Editing a minibinder against an HTH merR-type domain-containing protein

The target is an HTH merR-type domain-containing protein.

Target sequence, possibly one domain of the protein: MSQQSPGNESMETVSADAVTETAAGSDSFLTIGALAKLCNVTVRTLRYYEEMDLIGPVKRSSGKYRLYNQHSLKRINAILALQGLNFSLDEILKVLGPYSKSRSYSKQEQIAHTRESLSQQKQFIHDKITQLNTLNQDIEHRLNLLDKVCSPCHETAPHEHCAEQCSFLEVHN

Starting binder sequence: PSEVEILLAKAEKPYKFLDEALEELDEFVEKKAKKGDDDDDDDEEDAEFLDQLIYRQIFKQAEIFNQ

Predicted starting complex, target first:
């Protein structure tokens, strides 16, 4: 609940021109201000995403407003999710594809992009597993050293200040 | 079990889900190759299917690793 809205309620009020009425279909349209509020990010963040071609408007209302839709919302939420998984914005662009180009992909291009995206996601999981295995091995190594060094040392020469006097801790810290 | 071992166990599910998604994509490609050139109605359905493969996996990963 920590991020209900920005700390400045005046900005929220100023950008209250939220949703354009549905034209003839079932889709509602959103201004960039409404989109930012729904995603709990700043308009500045969304403009940066647009500059990187991670998002873009679906259409323009008489040239005054850039308009977005539910797919835009899904795409931003995916960007935020990938950032939470430590993807860089450049990596996210590879996963989702440039917005402007993706609107004109042929079916073969869509298939190729989907395969690449899933493969990159799989590589991320592989890298995370590798990092965790390396960490686990280091922890096990350190615990084994403690058993082999600290237990015999304490049994033969116990001292009150092991952290201050122990050469093992100084070296393997 | 340590926190690292818990995270390793959590990572196996997304890995399996991604392998399953790649198999679904392979089946889709095989199906389209057998049918050949279909009409335009399939193009919208196909685009949504391909889109779902990407986004569904992203959100599944986020759910598992951000817990």
């Amino acid at each position: 609940m920590s991020q209900q809205s920005p700390g400045n309620e005046s900005m929220e009020t100023v950008s209250a021109d939220a949703v354009t009425e549905t034209a003839a279909g079932s889709d509602s349209f959103l201004t960039i201000g409404a989109l930012a509020k729904l995603c709990n990010v700043t308009v500045r963040t969304l403009r940066y995403y647009e500059e990187m071609d991670l998002i873009g408007p679906v259409k323009r209302s008489s040239g005054k407003y850039r308009l977005y839709n539910q797919h835009s919302l899904k795409r931003i939420n995916a960007i935020l999710a990938l950032q939470g998984l430590n993807f860089s914005l450049d990596e996210i662009l590879k996963v989702l594809g440039p917005y402007s180009k993706s609107r004109s992909y042929s079916k073969q291009e869509q298939i190729a992009h989907t395969r690449e995206s899933l493969s990159q996601q799989k590589q991320f999981i592989h890298d995370k597993i590798t990092q965790l295995n390396t960490l686990n091995q280091d922890i096990e190594h350190r615990l084994n050293l403690l058993d082999k060094v600290c237990s015999p040392c304490h049994e033969t020469a116990p001292h009150e200040h092991c952290a201050e006097q122990c050469s093992f801790l100084e070296v393997h810290n | 079990p340590s926190e690292v071992e818990i995270l390793l166990a959590k990572a196996e599910k997304p890995y399996k889900f991604l392998d399953e998604a790649l198999e679904e994509l392979d089946e889709f490609v095989e199906k389209k190759a057998k049918k050949g050139d279909d009409d335009d109605d399939d193009d919208e359905e196909d685009a949504e299917f391909l889109d779902q493969l990407i986004y569904r996996q992203i959100f599944k990963q986020a759910e598992i690793f951000n817990q």

All structures and effects on binding described here are computer predictions, not measurements.

Q: In step 1, with the starting design as the reference, what comes of changing binder phenylalanine 65 to alanine?

A: The variant is a better predicted binder and becomes the reference. Phe65, near the end of the binder's second helix, lies against target Leu85, Ile125 and Lys128. Alanine only grazes Leu85, and binder Gln61 loses its packing against target Ile125. The contacts do not explain the gain, though the bulky ring may be an awkward fit here.

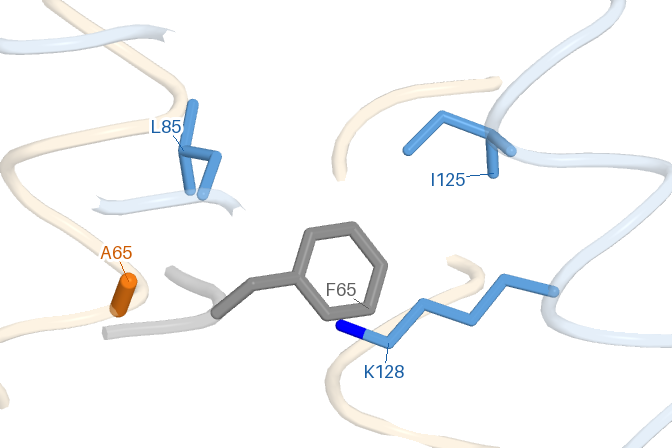
Phenylalanine 65 to alanine, with the old side chain in gray, the new one in orange, and target Leu85, Ile125 and Lys128 in blue. Only one of the repeated predictions is pictured each time, with dashes for its possible hydrogen bonds; the text goes by what most predictions agree on, which may be fewer bonds.

Q: Step 2 changes leucine 50 to aspartate, leucine 53 to lysine and isoleucine 58 to valine. How does the binder fare?

A: The predicted loss is large, so the reference stays. These second-helix residues normally form a nonpolar face: Leu50 meets target Gln110, Ile111 and Thr114, Leu53 meets Thr114, and Ile58 meets Ala78 and Leu82. The variant cannot be placed reliably on the target, so its contacts are unknown. Burying charged groups means stripping away their water, a plausible cost here, but no edit can be blamed individually.

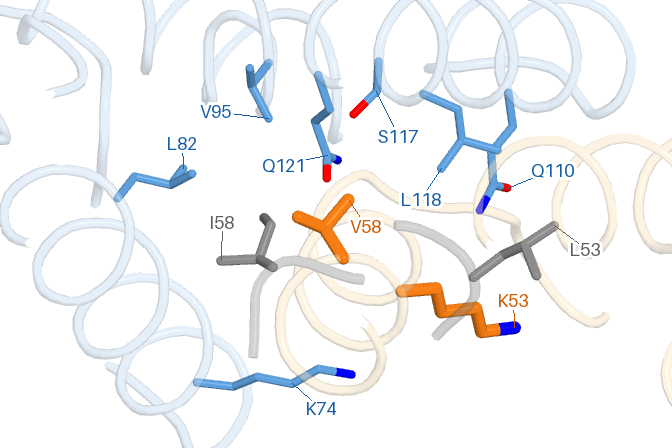
Isoleucine 58 to valine and leucine 53 to lysine, overlaid on the reference's pose, with target residues including Leu82, Val95, Gln110 and Leu118.

Q: What follows in step 3 from changing leucine 25 to valine, leucine 50 to glycine and alanine 62 to glycine?

A: The set is predicted to impair binding greatly and is dropped. In the binder's first helix, Leu25 rests on target Thr114 and Arg115, whereas the shorter valine keeps only Arg115. Gly50 merely brushes target Gln110 and Thr114, and Gly62 loses alanine's faint contact with target Ala81. The salt bridge from binder Asp46 to target Lys107 also disappears. Glycine removes packing surface and tends to destabilize helices, and both effects may contribute.

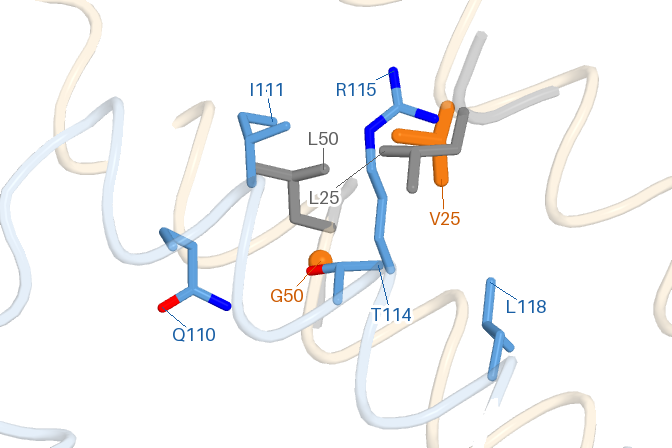
Leucine 25 to valine and leucine 50 to glycine, with target Gln110, Ile111, Thr114, Arg115 and Leu118.

Q: Step 4 changes leucine 50 to tyrosine. What is the effect?

A: Predicted binding is about the same, and the reference keeps leucine. Tyrosine covers the same target residues, Gln110, Ile111 and Thr114, although binder Phe28 loses its hold on Ile111. The site seems to accept a large side chain, whether aliphatic or aromatic, without rewarding the extra bulk.

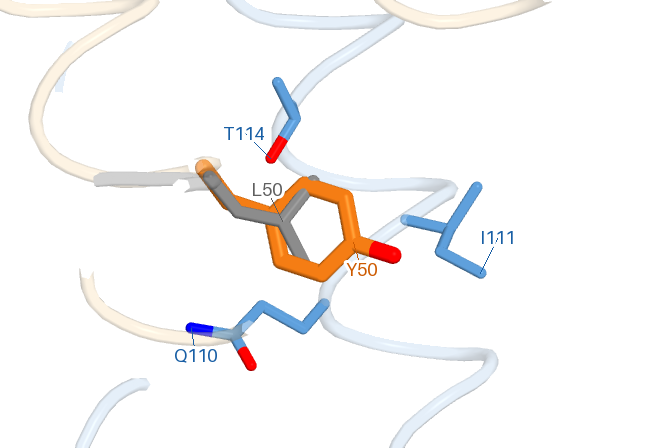
Leucine 50 to tyrosine, with target Gln110, Ile111 and Thr114.

Q: How does the design respond in step 5 to changing isoleucine 58 to glutamate?

A: It is a far poorer predicted binder, and the edit is discarded. Isoleucine nestles against target Ala78 and Leu82, while glutamate only skims Ala78 and Leu96. The neighboring binder Phe59 also comes away from target Asn77 and Ala78. This lone edit shows that position 58 matters, probably because the nonpolar patch offers a carboxylate nothing to replace its water.

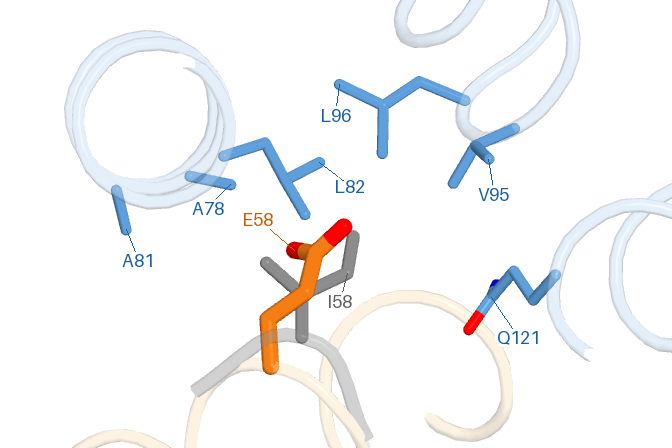
Isoleucine 58 to glutamate, with target residues including Ala78, Leu82, Val95 and Leu96.

Q: Step 6 combines phenylalanine 28 to tyrosine, glutamine 52 to phenylalanine and tyrosine 55 to glutamine. What results?

A: The result is a predicted loss, and the reference stands. Tyr55, in the binder's second helix, spreads across target Lys74, Arg75, Ala78 and Leu96, but glutamine makes only glancing contact with Ala78 and Leu96. Either ring at position 28 meets target Ile111, and neither residue at 52 engages the target steadily. Losing the broad ring at 55 is thus the likeliest cause, though that edit is not tested alone.

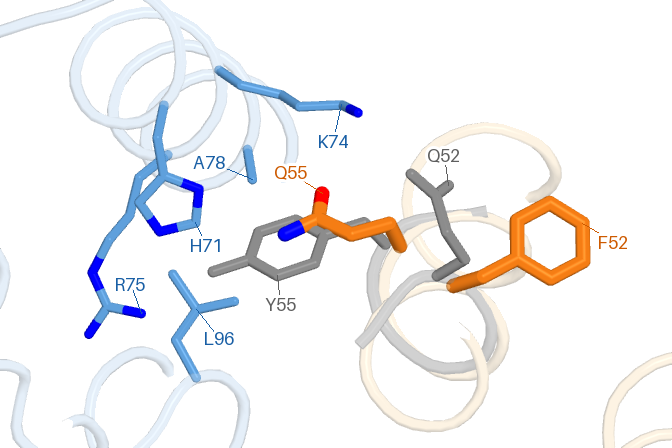
Tyrosine 55 to glutamine and glutamine 52 to phenylalanine, with target His71, Lys74, Arg75, Ala78 and Leu96.

Q: What does changing proline 1 to aspartate do in step 7?

A: It leaves predicted binding essentially unchanged and is not kept. Both residues, in the loop at the binder's N-terminus, just reach target Asn136. The new charge can probably stay in water, where it costs and earns little.

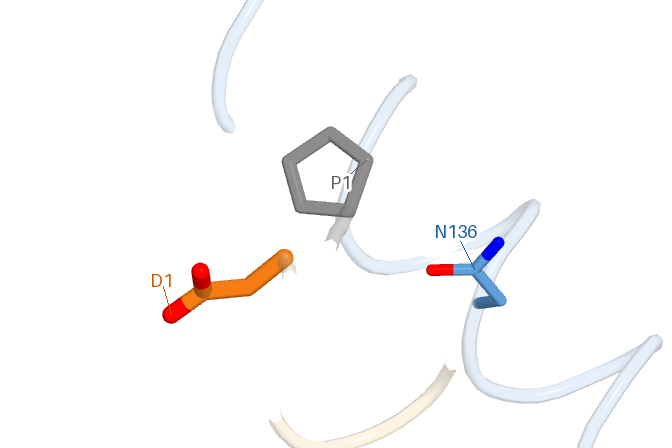
Proline 1 to aspartate, with target Asn136.

Q: Step 8 changes leucine 22 to tryptophan, leucine 25 to valine and isoleucine 58 to serine. How does this compare with the reference?

A: It brings a large predicted loss and is set aside. In the first helix, Trp22 keeps leucine's contact with target Leu118 and adds Arg115, while Val25 again gives up target Thr114. Ser58 retains target Leu82 but loses its packing on Ala78. A new salt bridge from binder Glu48 to target Lys74 does not compensate. A small polar residue probably suits position 58 poorly, in keeping with step 5, but the other edits may share the cost.

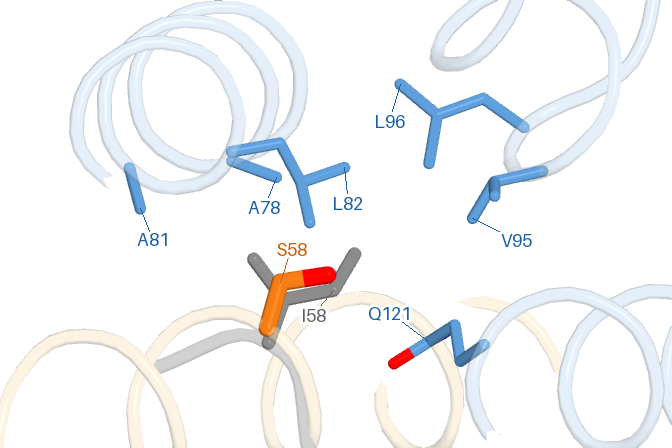
Isoleucine 58 to serine, with target residues including Ala78, Leu82, Val95 and Leu96.

Q: In step 9, what is the outcome of changing glutamate 48 to aspartate?

A: There is no clear predicted gain or loss, so glutamate stays. Binder Glu48, in the second helix, has only a marginal contact with target Lys74, and the shorter aspartate has no lasting partner. There appears to be little here to lose.

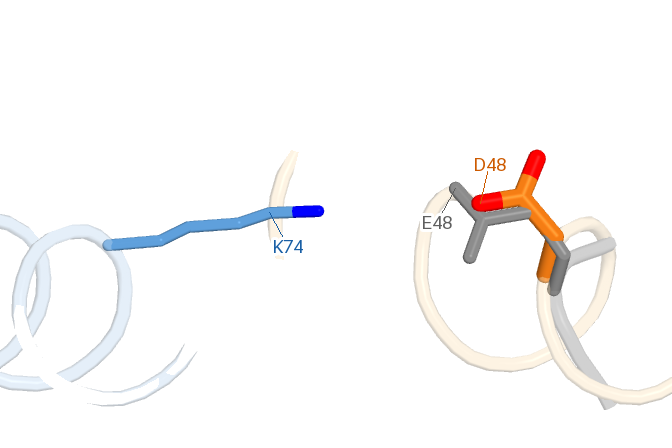
Glutamate 48 to aspartate, with target Lys74.

Q: Step 10 changes glutamine 57 to methionine. What happens?

A: The variant is a comparable predicted binder and does not replace the reference. From the second helix, glutamine lightly touches target Leu118 and Gln121, while methionine settles against Leu118. The nonpolar pairing is chemically sensible, but a closer contact need not improve the whole interface.

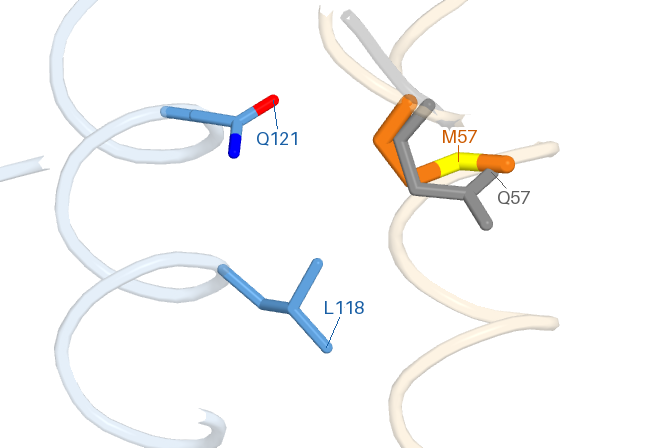
Glutamine 57 to methionine, with target Leu118 and Gln121.

Q: Where does changing proline 1 to leucine lead in step 11?

A: Predicted binding holds level, and proline remains. Leucine trades a faint contact with target Asn136 for an equally faint one with Leu143. Since neither a charged nor a nonpolar replacement matters much, this terminus probably contributes little.

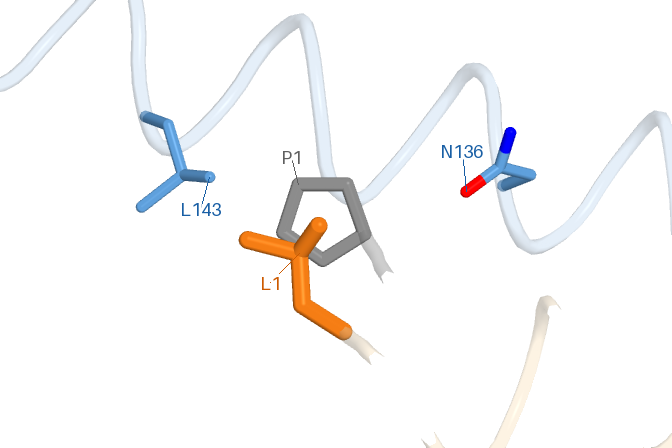
Proline 1 to leucine, with target Asn136 and Leu143.

Q: Step 12 joins alanine 47 to valine, isoleucine 58 to valine and glutamine 61 to arginine. What do they do together?

A: They are predicted to impair binding, and none is retained. All lie in the binder's second helix. Val47 loses alanine's backbone hydrogen bond to target Gln110. Val58 still meets target Ala78 and Leu82, but is smaller than isoleucine. Arg61 keeps glutamine's packing on target Leu85, adds Ile125 and directs its hydrogen bond with Gln121 to that residue's backbone. A looser fit at 58 or altered hydrogen bonding could be responsible, but the effects cannot be separated.

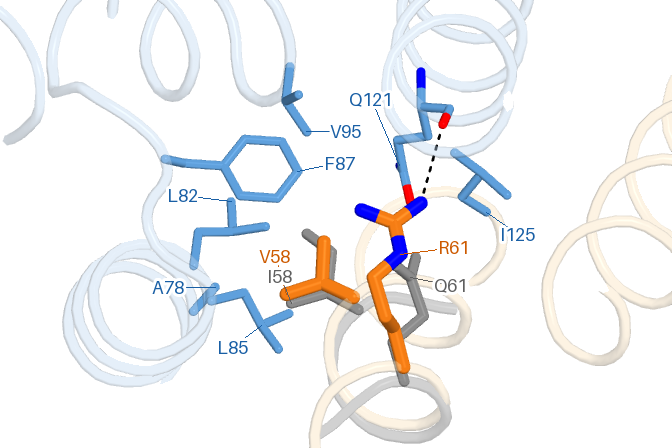
Isoleucine 58 to valine and glutamine 61 to arginine, with target residues including Ala78, Leu82, Leu85, Gln121 and Ile125.

Q: How does the binder fare in step 13, which changes leucine 7 to glutamate, proline 14 to valine and alanine 62 to glutamate?

A: The edits are predicted to improve binding, and all three enter the reference. In the first helix, Glu7 lies against target Leu132 as leucine does, and Val14 preserves proline's contact with target Ile125. Glu62 packs against target Ala81, where alanine only brushes Ala81 and Leu85. Replacing proline may steady the helix by restoring a backbone hydrogen bond, and glutamate's methylene groups may add packing at 62. Neither idea is tested separately, so the credit belongs to the set.

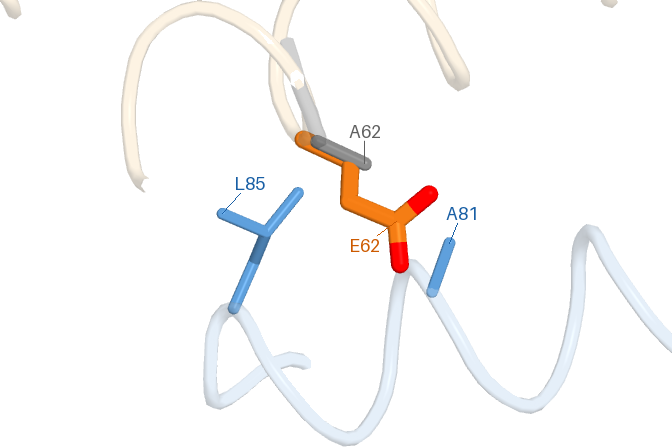
Alanine 62 to glutamate, with target Ala81 and Leu85.

Q: Step 14 changes alanine 47 to valine by itself. What is the result?

A: Predicted binding scarcely moves, and alanine is kept. In this reference, binder Ala47 only grazes target Gln110, and valine does likewise. This hints that the other edits account for the loss in step 12, although that earlier reference has a hydrogen bond to lose here.

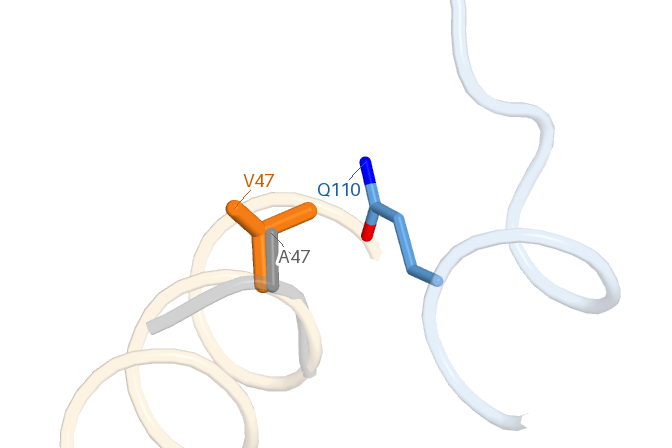
Alanine 47 to valine, with target Gln110.

Q: What comes of changing glutamate 7 to aspartate in step 15?

A: The two designs are similar predicted binders, so Glu7 stays. Both acids rest against target Leu132. Leucine makes that contact too, suggesting that it does not depend on one particular side chain.

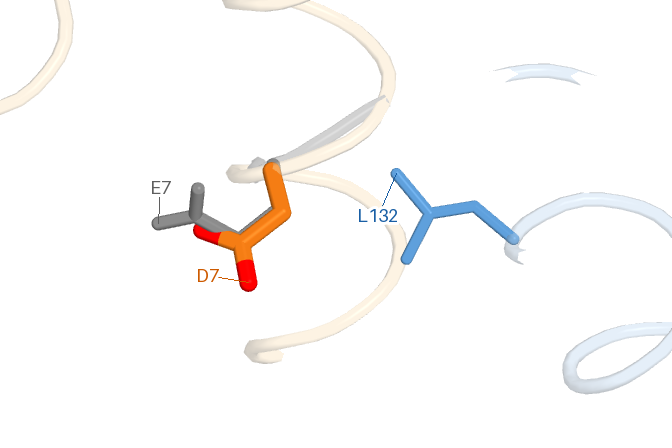
Glutamate 7 to aspartate, with target Leu132.

Q: Step 16 changes aspartate 51 to glycine. How does the design respond?

A: The edit is predicted neither to improve nor to impair binding appreciably, and it is not adopted. Asp51, in the binder's second helix, forms a salt bridge with target Lys74, whereas glycine has no stable contact. The bridge appears dispensable, perhaps because water competes well for both charges.

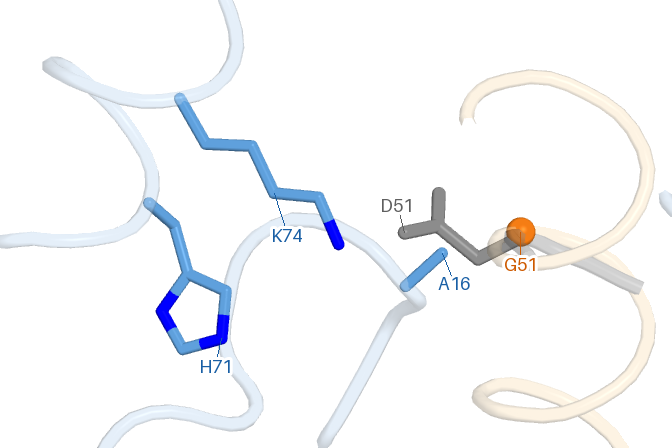
Aspartate 51 to glycine, with target Ala16, His71 and Lys74.

The best design overall comes from step 13. It is a better predicted binder than the start, with a confidently modelled interface, and carries phenylalanine 65 to alanine, leucine 7 to glutamate, proline 14 to valine and alanine 62 to glutamate.

Final binder sequence: PSEVEIELAKAEKVYKFLDEALEELDEFVEKKAKKGDDDDDDDEEDAEFLDQLIYRQIFKQEEIANQ

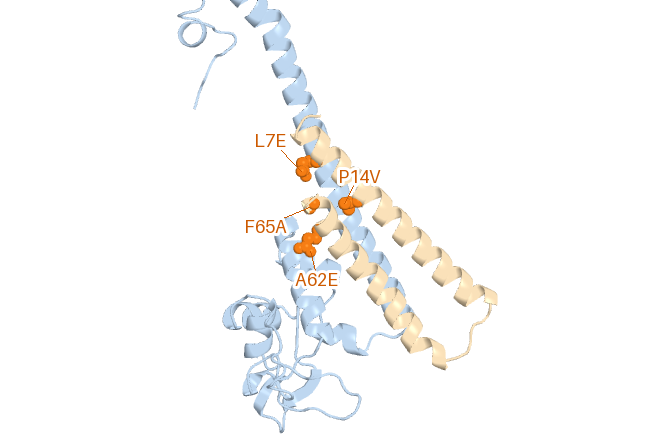
The whole final complex, with the target in pale blue, the binder in pale orange and the side chains that differ from the start as orange spheres.

For this target, the predictions favor two helices presenting a largely nonpolar face. The clearest requirement is at binder position 58, where isoleucine fits against target Ala78, Leu82 and Val95. Combined edits also suggest keeping a large side chain at 50, such as leucine or tyrosine, an aromatic ring at 55, and leucines at 25 and 53 beside target Thr114. Binder Val4, Leu8, Tyr15 and Ile54 extend the packing, while Asp19, Asp26 and Asp46 pair with target Lys122, Arg115 and Lys107, respectively, though no edit tests these positions.

The predictions also favor alanine over phenylalanine at 65, and Glu7, Val14 and Glu62 as a group. Positions 1, 47, 48, 51 and 57 tolerate the single edits tried. The main thing to avoid is glutamate at 58, followed, less certainly, by serine there, charges at 50 and 53, and glycine or other shortened side chains in place of the large residues on the packed face.